# Substitutions in a nanobody against a DUF424 family protein

The target was a DUF424 family protein from Thermoprotei.

Target sequence: MADLYSLKIIKTESSKTVLVCDAELLGKKFTESKGVLDISEEYYGGEIVEEEAVMTELINADYISLVGERSVNLGVKSGMIHPEAVTRISGIPYAIFVNTLF

Starting nanobody, numbered sequentially along the chain: QVQLVESGGGSVQPGGSLRLSCVVSGYTFSIDAMGWFRQVPGKGLEWVSGIWIDFGEAYYADSVKGRFTISQDNAKNTVYLQMNSLKPEDTAMYYCAAISHGVGFYENRRYWGKGTQVTVSS

Computed backbone of the complex, before any changes:
Amino acid sequence: MADLYSLKIIKTESSKTVLVCDAELLGKKFTESKGVLDISEEYYGGEIVEEEAVMTELINADYISLVGERSVNLGVKSGMIHPEAVTRISGIPYAIFVNTLF
Amino acid sequence: QVQLVESGGGSVQPGGSLRLSCVVSGYTFSIDAMGWFRQVPGKGLEWVSGIWIDFGEAYYADSVKGRFTISQDNAKNTVYLQMNSLKPEDTAMYYCAAISHGVGFYENRRYWGKGTQVTVSS
Repeated sequence: MADLYSLKIIKTESSKTVLVCDAELLGKKFTESKGVLDISEEYYGGEIVEEEAVMTELINADYISLVGERSVNLGVKSGMIHPEAVTRISGIPYAIFVNTLF
Repeated sequence: QVQLVESGGGSVQPGGSLRLSCVVSGYTFSIDAMGWFRQVPGKGLEWVSGIWIDFGEAYYADSVKGRFTISQDNAKNTVYLQMNSLKPEDTAMYYCAAISHGVGFYENRRYWGKGTQVTVSS
């Protein structure tokens, strides 16, 4: 049985944003003393896809936001998310990447 | 200026093997991860394999798992892709990529090679 993700891509003339969460986390909210992780359908809701589609989109993104154990792992597998940059709220990992021009 | 140079491409029959190499030079930053992507003309880029240089962890797309092995030479900023049991569907231009993460690990720089052709046909 294939693992599923919600994949949302937002493109402008100058940037590409990729938002990914584990499909089963979509619409959920997690709260602990240090913060809130709100995985809203408005923000993260996109096409439900398998791993290959996500991996294709990550490498050329300018902003990446990943939520969930499987989604964050794809960021690490791609080399786009360093393992030390992963944060957790209520045991749920998330990570971001922001492209800077050099 | 950072440069990536791929080598080792060529033509083989189905079931054959090839070993690709990717050498990174011209550096002022450490390279944290390297990987291979491939592209068939008229189709999108496909991630094939990646490796974290300092950790040594390697990852593979399902389509190549068990057949391809990525490895590194720690002394040379070089990554290899050993491709065994090659199939016609592995025919593609293979690109090496290198990623260097900045301070704090929220940023990266991405570098690409020019590619090396792999053709699998009888």

All structures and outcomes were computed rather than measured, with each effect obtained by comparing predicted interfaces.

## Round 1: Y59L and F105V

In the starting binder, Tyr59 in CDR2 lay against target Lys77, and Phe105 in CDR3 covered target His82, Glu84 and Ala85. The calculation strongly disfavored the pair, and no reliable complex emerged. Losing two broad aromatic surfaces may have been responsible, but their effects could not be separated.

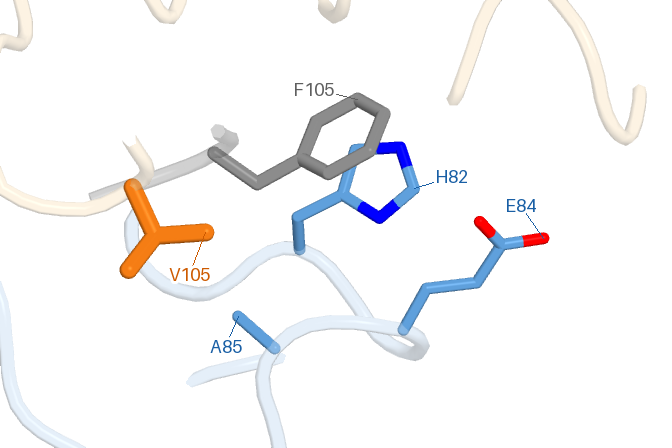
F105V near target His82, Glu84 and Ala85, with the old side chain gray, the new one orange and target residues blue. The close-ups each come from a single predicted structure, whose polar contacts are dashed; the discussion ignores those that don't recur across predictions.

## Round 2: Y59N and I99M

Binder Tyr59 touched target Lys77, while Ile99 in CDR3 rested on target Gly79 and Met80. The calculation showed no real preference, so the starting design remained the current lead. Asn59 still reached Lys77, and Met99 exchanged Gly79 for target Phe97. Either both substitutions mattered little or their effects cancelled.

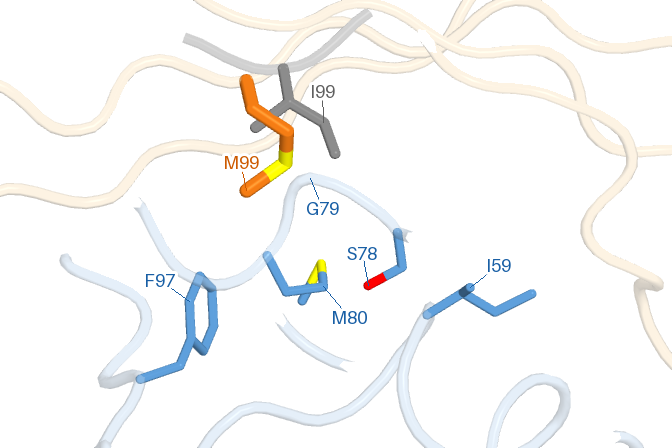
I99M beside target Gly79, Met80 and Phe97.

## Round 3: A33I, Y59L, I99V and Y106F

Binder Ala33 in CDR1 grazed target Gly79, Tyr59 met Lys77, and Ile99 met Gly79 and Met80. Tyr106 in CDR3 contacted target Ile96 and formed a backbone hydrogen bond with Val98. This set was heavily disfavored, and its placement on the target was uncertain. It shared Y59L with round 1, which cast suspicion on that substitution without isolating it.

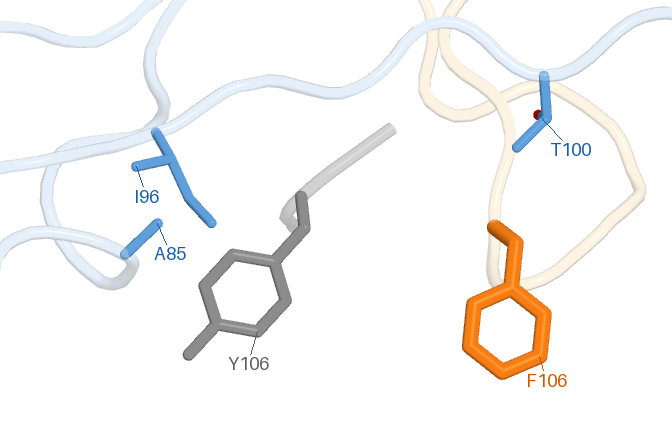
Y106F laid onto the earlier pose, near target Ala85, Ile96 and Thr100.

## Round 4: I99M

Binder Ile99, adjoining target Gly79 and Met80, was now replaced alone. The calculation favored methionine, and the variant became the current lead. Met99 kept both contacts, while binder His101 lost target Ile81. The contacts did not explain the gain, although a flexible, unbranched side chain may have fitted this nonpolar patch better. The result suggested that Y59N had offset the benefit in round 2.

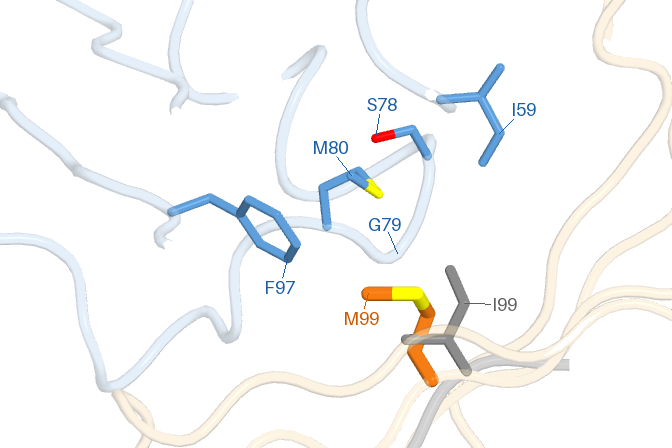
I99M with target Ser78, Gly79, Met80 and Phe97.

## Round 5: H101F and N108G

In CDR3, His101 touched target His82 and hydrogen-bonded to the Gly79 backbone. Binder Asn108 contacted target Phe97 and hydrogen-bonded to Val98 and Thr100. Together the substitutions were favored, and both were carried forward.

Phe101 gave up the hydrogen bond but lay against target Met80, His82 and Phe97. Gly108 formed backbone hydrogen bonds with target Val98 and Thr100, and binder Tyr106 regained its contacts with Ile96 and Val98. Plausibly, the ring filled a hydrophobic patch while glycine let the loop settle along the target strand, though neither was tested alone.

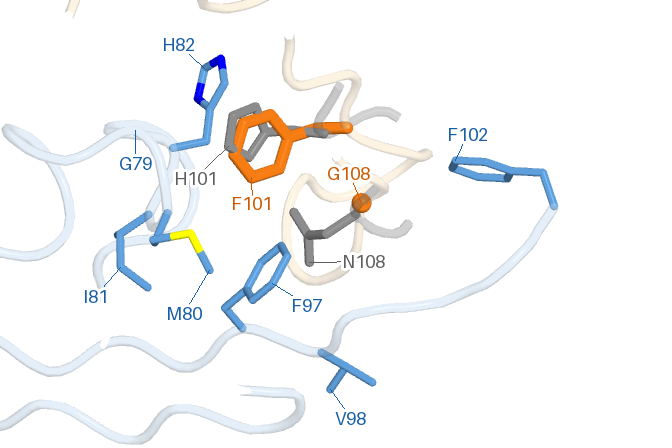
N108G and H101F among target Met80, His82, Phe97 and Val98.

## Round 6: A33S and G108Q

Binder Ala33 had no persistent contact, and Gly108 paired with the backbone of target Val98 and Thr100. The variant was strongly disfavored. Ser33 only brushed target Gly79, whereas Gln108 hydrogen-bonded to its backbone and touched Phe97. The pairing at position 108 disappeared, binder Met99 lost target Met80 and Phe97, and Phe101 lost Phe97. Glutamine probably intruded on this hydrophobic cluster.

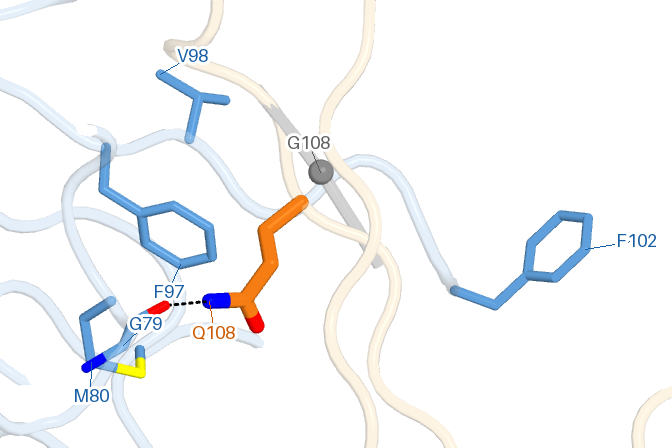
G108Q near target Gly79, Met80, Phe97 and Val98.

## Round 7: M99E

In the current lead, Met99 sat against target Met80 and Phe97. Glutamate was sharply disfavored by the calculation and left no dependable binding geometry. The likely cause was the cost of burying a negative charge among nonpolar side chains.

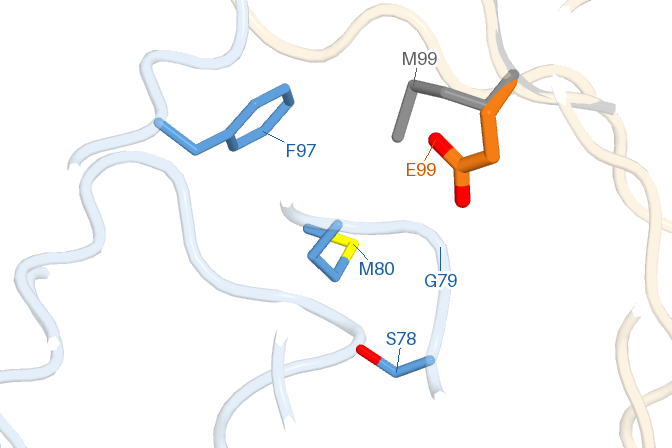
M99E laid onto the earlier pose, beside target Met80 and Phe97.

## Round 8: F29L and G108Y

Phe29 in CDR1 made no lasting target contact, while binder Gly108 bonded to the backbone of target Val98 and Thr100. The calculation disfavored these substitutions by a wide margin. Leu29 stayed off the target. Tyr108 took over target Met80 and Phe97, which binder Met99 lost, and no longer bonded to Val98. Binder Tyr106 also lost target Ile96. As in round 6, a large side chain at position 108 appeared to displace its neighbors.

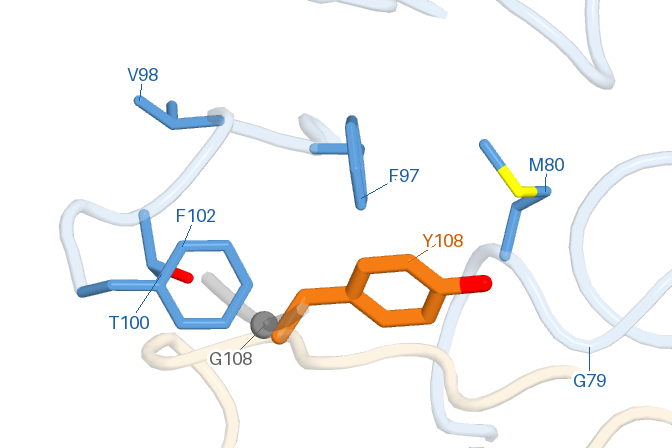
G108Y among target Met80, Phe97, Val98 and Thr100.

## Round 9: D32N, Y59K, R109H and R110L

Asp32 in CDR1 skimmed target His82, and binder Tyr59 contacted Lys77. In CDR3, Arg109 touched target Leu101 and Phe102, and Arg110 hydrogen-bonded to the Ser78 backbone. The combination was strongly disfavored, with no trustworthy pose. Lys59 may have repelled target Lys77, and Leu110 could not donate a side-chain hydrogen bond, but no single cause was established.

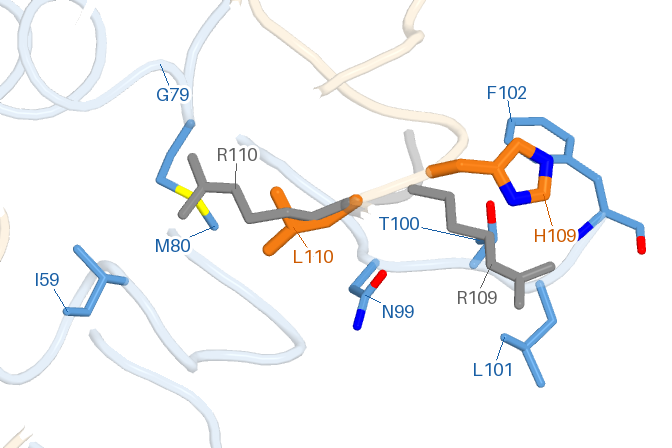
R109H and R110L laid onto the earlier pose, near target Ile59, Met80, Leu101 and Phe102.

## Round 10: W52Y and G108S

Trp52 in CDR2 hydrogen-bonded to the backbone of target Val76 and contacted Val76, Gly79, Ile81, His82 and Pro83. Binder Gly108 paired with target Val98 and Thr100. The calculation heavily disfavored the variant and could not place it with confidence. Tyrosine probably failed to match the indole's breadth and hydrogen-bond geometry, although serine may also have disturbed CDR3.

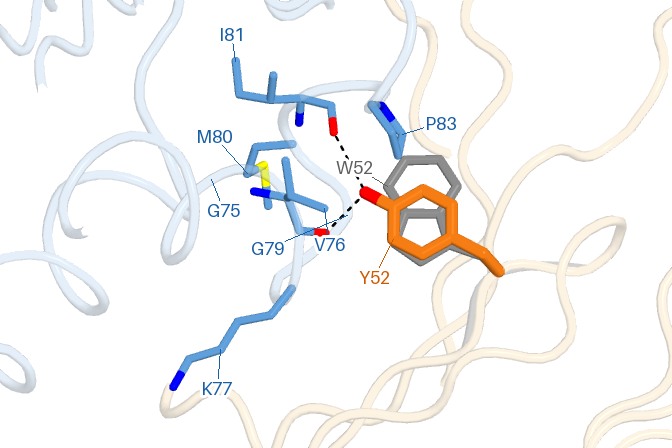
W52Y near target Val76, Gly79, Ile81 and Pro83.

## Round 11: Y59I, F101L, Y106I and G108W

Binder Tyr59 met target Lys77, Phe101 met Met80, His82 and Phe97, and Tyr106 met Ile96 and Val98. Binder Gly108 bonded to target Val98 and Thr100. This set was disfavored by a large margin, and no convincing complex formed. Removing three aromatic rings and crowding position 108 were both plausible causes.

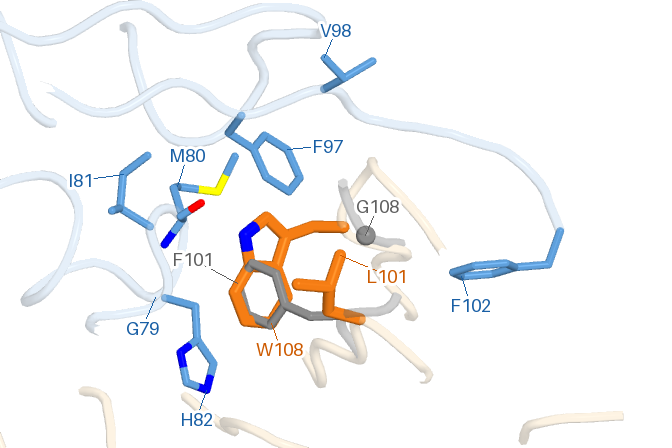
F101L and G108W laid onto the earlier pose, near target Met80, His82, Phe97 and Val98.

## Round 12: D32N

Binder Asp32 made only glancing contact with target His82. The calculation was indifferent to asparagine, and the current lead was retained. Asn32 touched His82 just as lightly, suggesting that this charge mattered little and that D32N alone did not explain round 9.

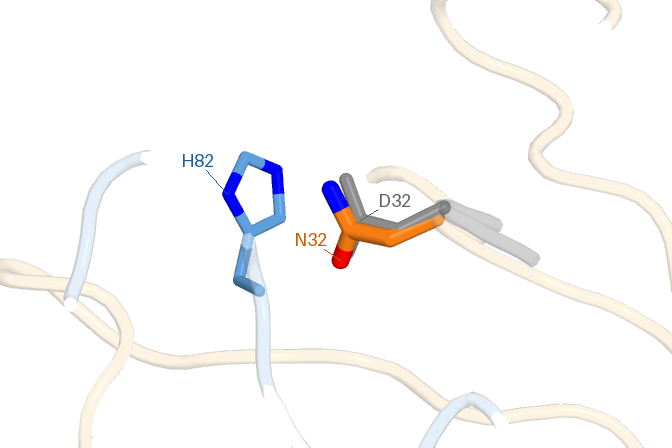
D32N beside target His82.

## Round 13: I53L, E57D, E107V and R110K

Ile53 and Glu57 in CDR2 had no stable target contacts. In CDR3, Glu107 touched target Val98 and Thr100, and Arg110 bonded to the Ser78 backbone. The calculation favored the set, and all four substitutions entered the current lead.

Leu53 and Asp57 stayed clear of the target, and Val107 kept only Thr100. Lys110 hydrogen-bonded to the backbone of target Ile59 and lay along Met80. That arrangement, or removing the charge at position 107, may have helped, but no substitution was isolated.

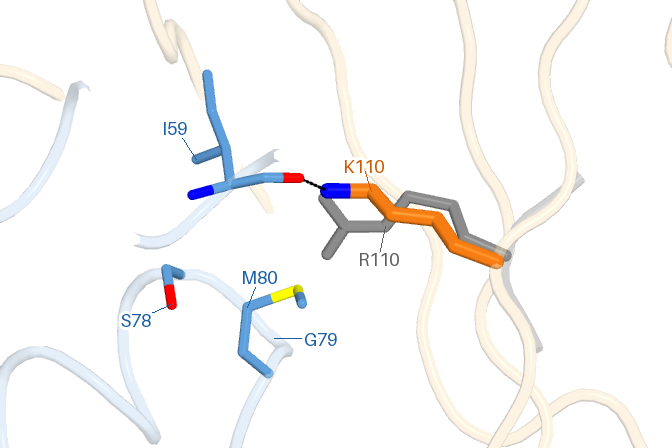
R110K near target Ile59, Ser78 and Met80.

## Round 14: F105L

Binder Phe105 spanned target His82, Glu84 and Ala85. Leucine was neither favored nor disfavored and was not adopted. It kept His82 and Glu84 but lost Ala85, while binder Phe101 gained target Ile81. An aromatic ring therefore seemed dispensable here.

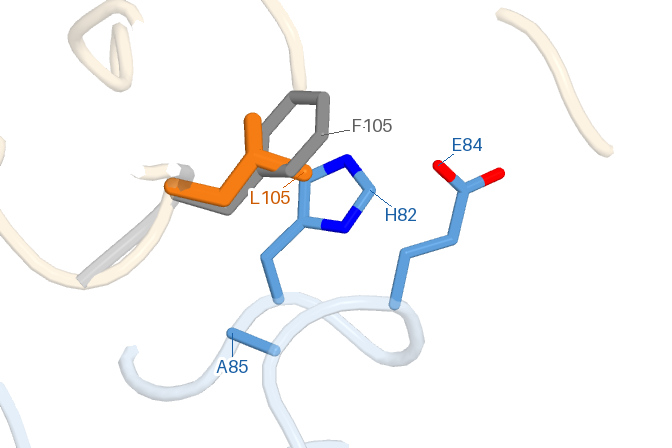
F105L beside target His82, Glu84 and Ala85.

## Round 15: D54R

Asp54 in CDR2 had no consistent target contact. Reversing its charge left the calculated outcome essentially unchanged, and the current lead stood. Arg54 found no partner either, which probably explained the tolerance, although binder Phe55 lost target Pro83.

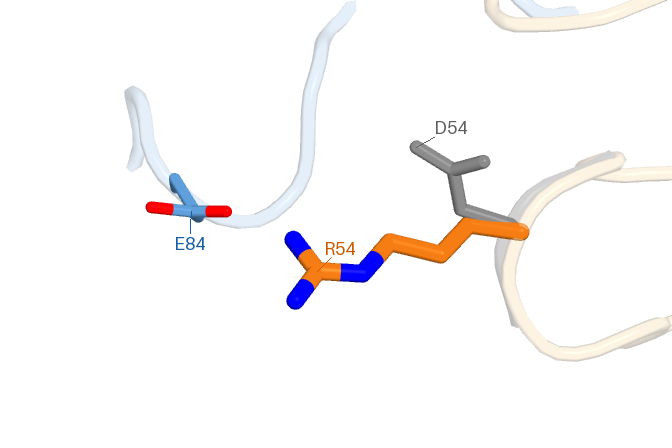
D54R shown with target Glu84.

## Round 16: M34I and F55L

Met34 in CDR1 did not engage the target, while Phe55 in CDR2 rested on target His82 and Pro83. The pair was neutral in the calculation and was not kept. Ile34 made no steady contact, and Leu55 retained only Pro83, suggesting that a smaller hydrophobic residue sufficed there.

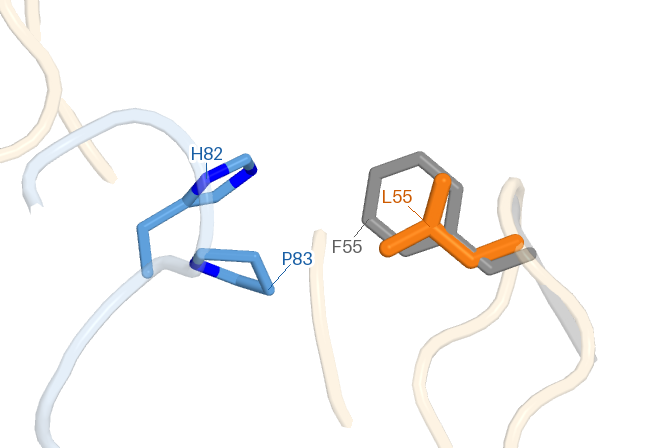
F55L beside target His82 and Pro83.

## Round 17: S100R and K110R

Ser100 in CDR3 lacked a regular partner, and binder Lys110 contacted target Met80 and the Ile59 backbone. The calculation gave neither design a clear edge, so the current lead remained. Arg100 reached target Phe102, binder Trp47 gained Ser78, and Arg110 reproduced the lysine's contacts. Either basic residue thus appeared suitable, weakening the case for R110K as the source of the gain in round 13.

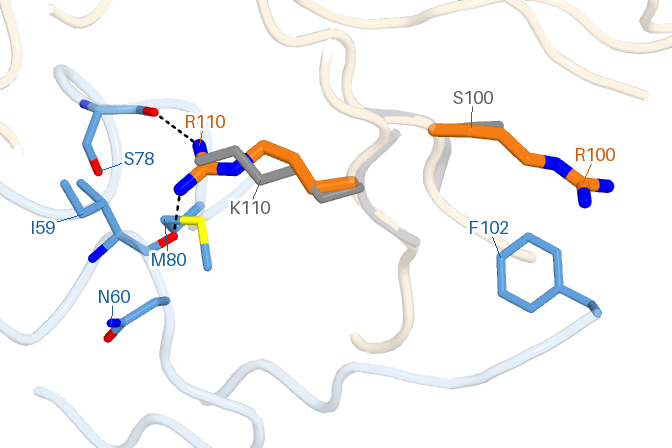
K110R and S100R near target Ile59, Met80 and Phe102.

## Final design and target preferences

The best design came from round 13 and carried I53L, E57D, I99M, H101F, E107V, N108G and R110K. The calculation strongly favored it over the start, and its interface was predicted with confidence.

Final sequence: QVQLVESGGGSVQPGGSLRLSCVVSGYTFSIDAMGWFRQVPGKGLEWVSGIWLDFGDAYYADSVKGRFTISQDNAKNTVYLQMNSLKPEDTAMYYCAAMSFGVGFYVGRKYWGKGTQVTVSS

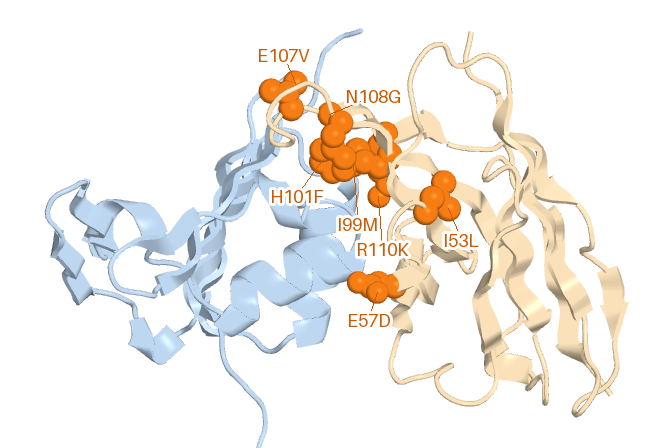
The final complex, with the target pale blue, the binder pale orange and side chains that differ from the start as orange spheres.

The predictions favored hydrophobic cover for target Met80 and Phe97, from binder Met99 and Phe101, alongside backbone pairing of Tyr106 and Gly108 with target Val98 and Thr100. The best model also relied on binder Trp52 across the target's Val76 to Pro83 segment, Tyr59 against Lys77, and framework Phe37, Leu45 and Trp47 against helical Met55, Ile59 and Lys77. Lysine or arginine at binder position 110 could bond to the target Ile59 backbone, and leucine was tolerated at binder positions 55 and 105.

The clearest thing to avoid was a negative charge at binder position 99. The predictions also argued against replacing Gly108, Trp52 or Tyr59, although those replacements were only tested alongside other substitutions.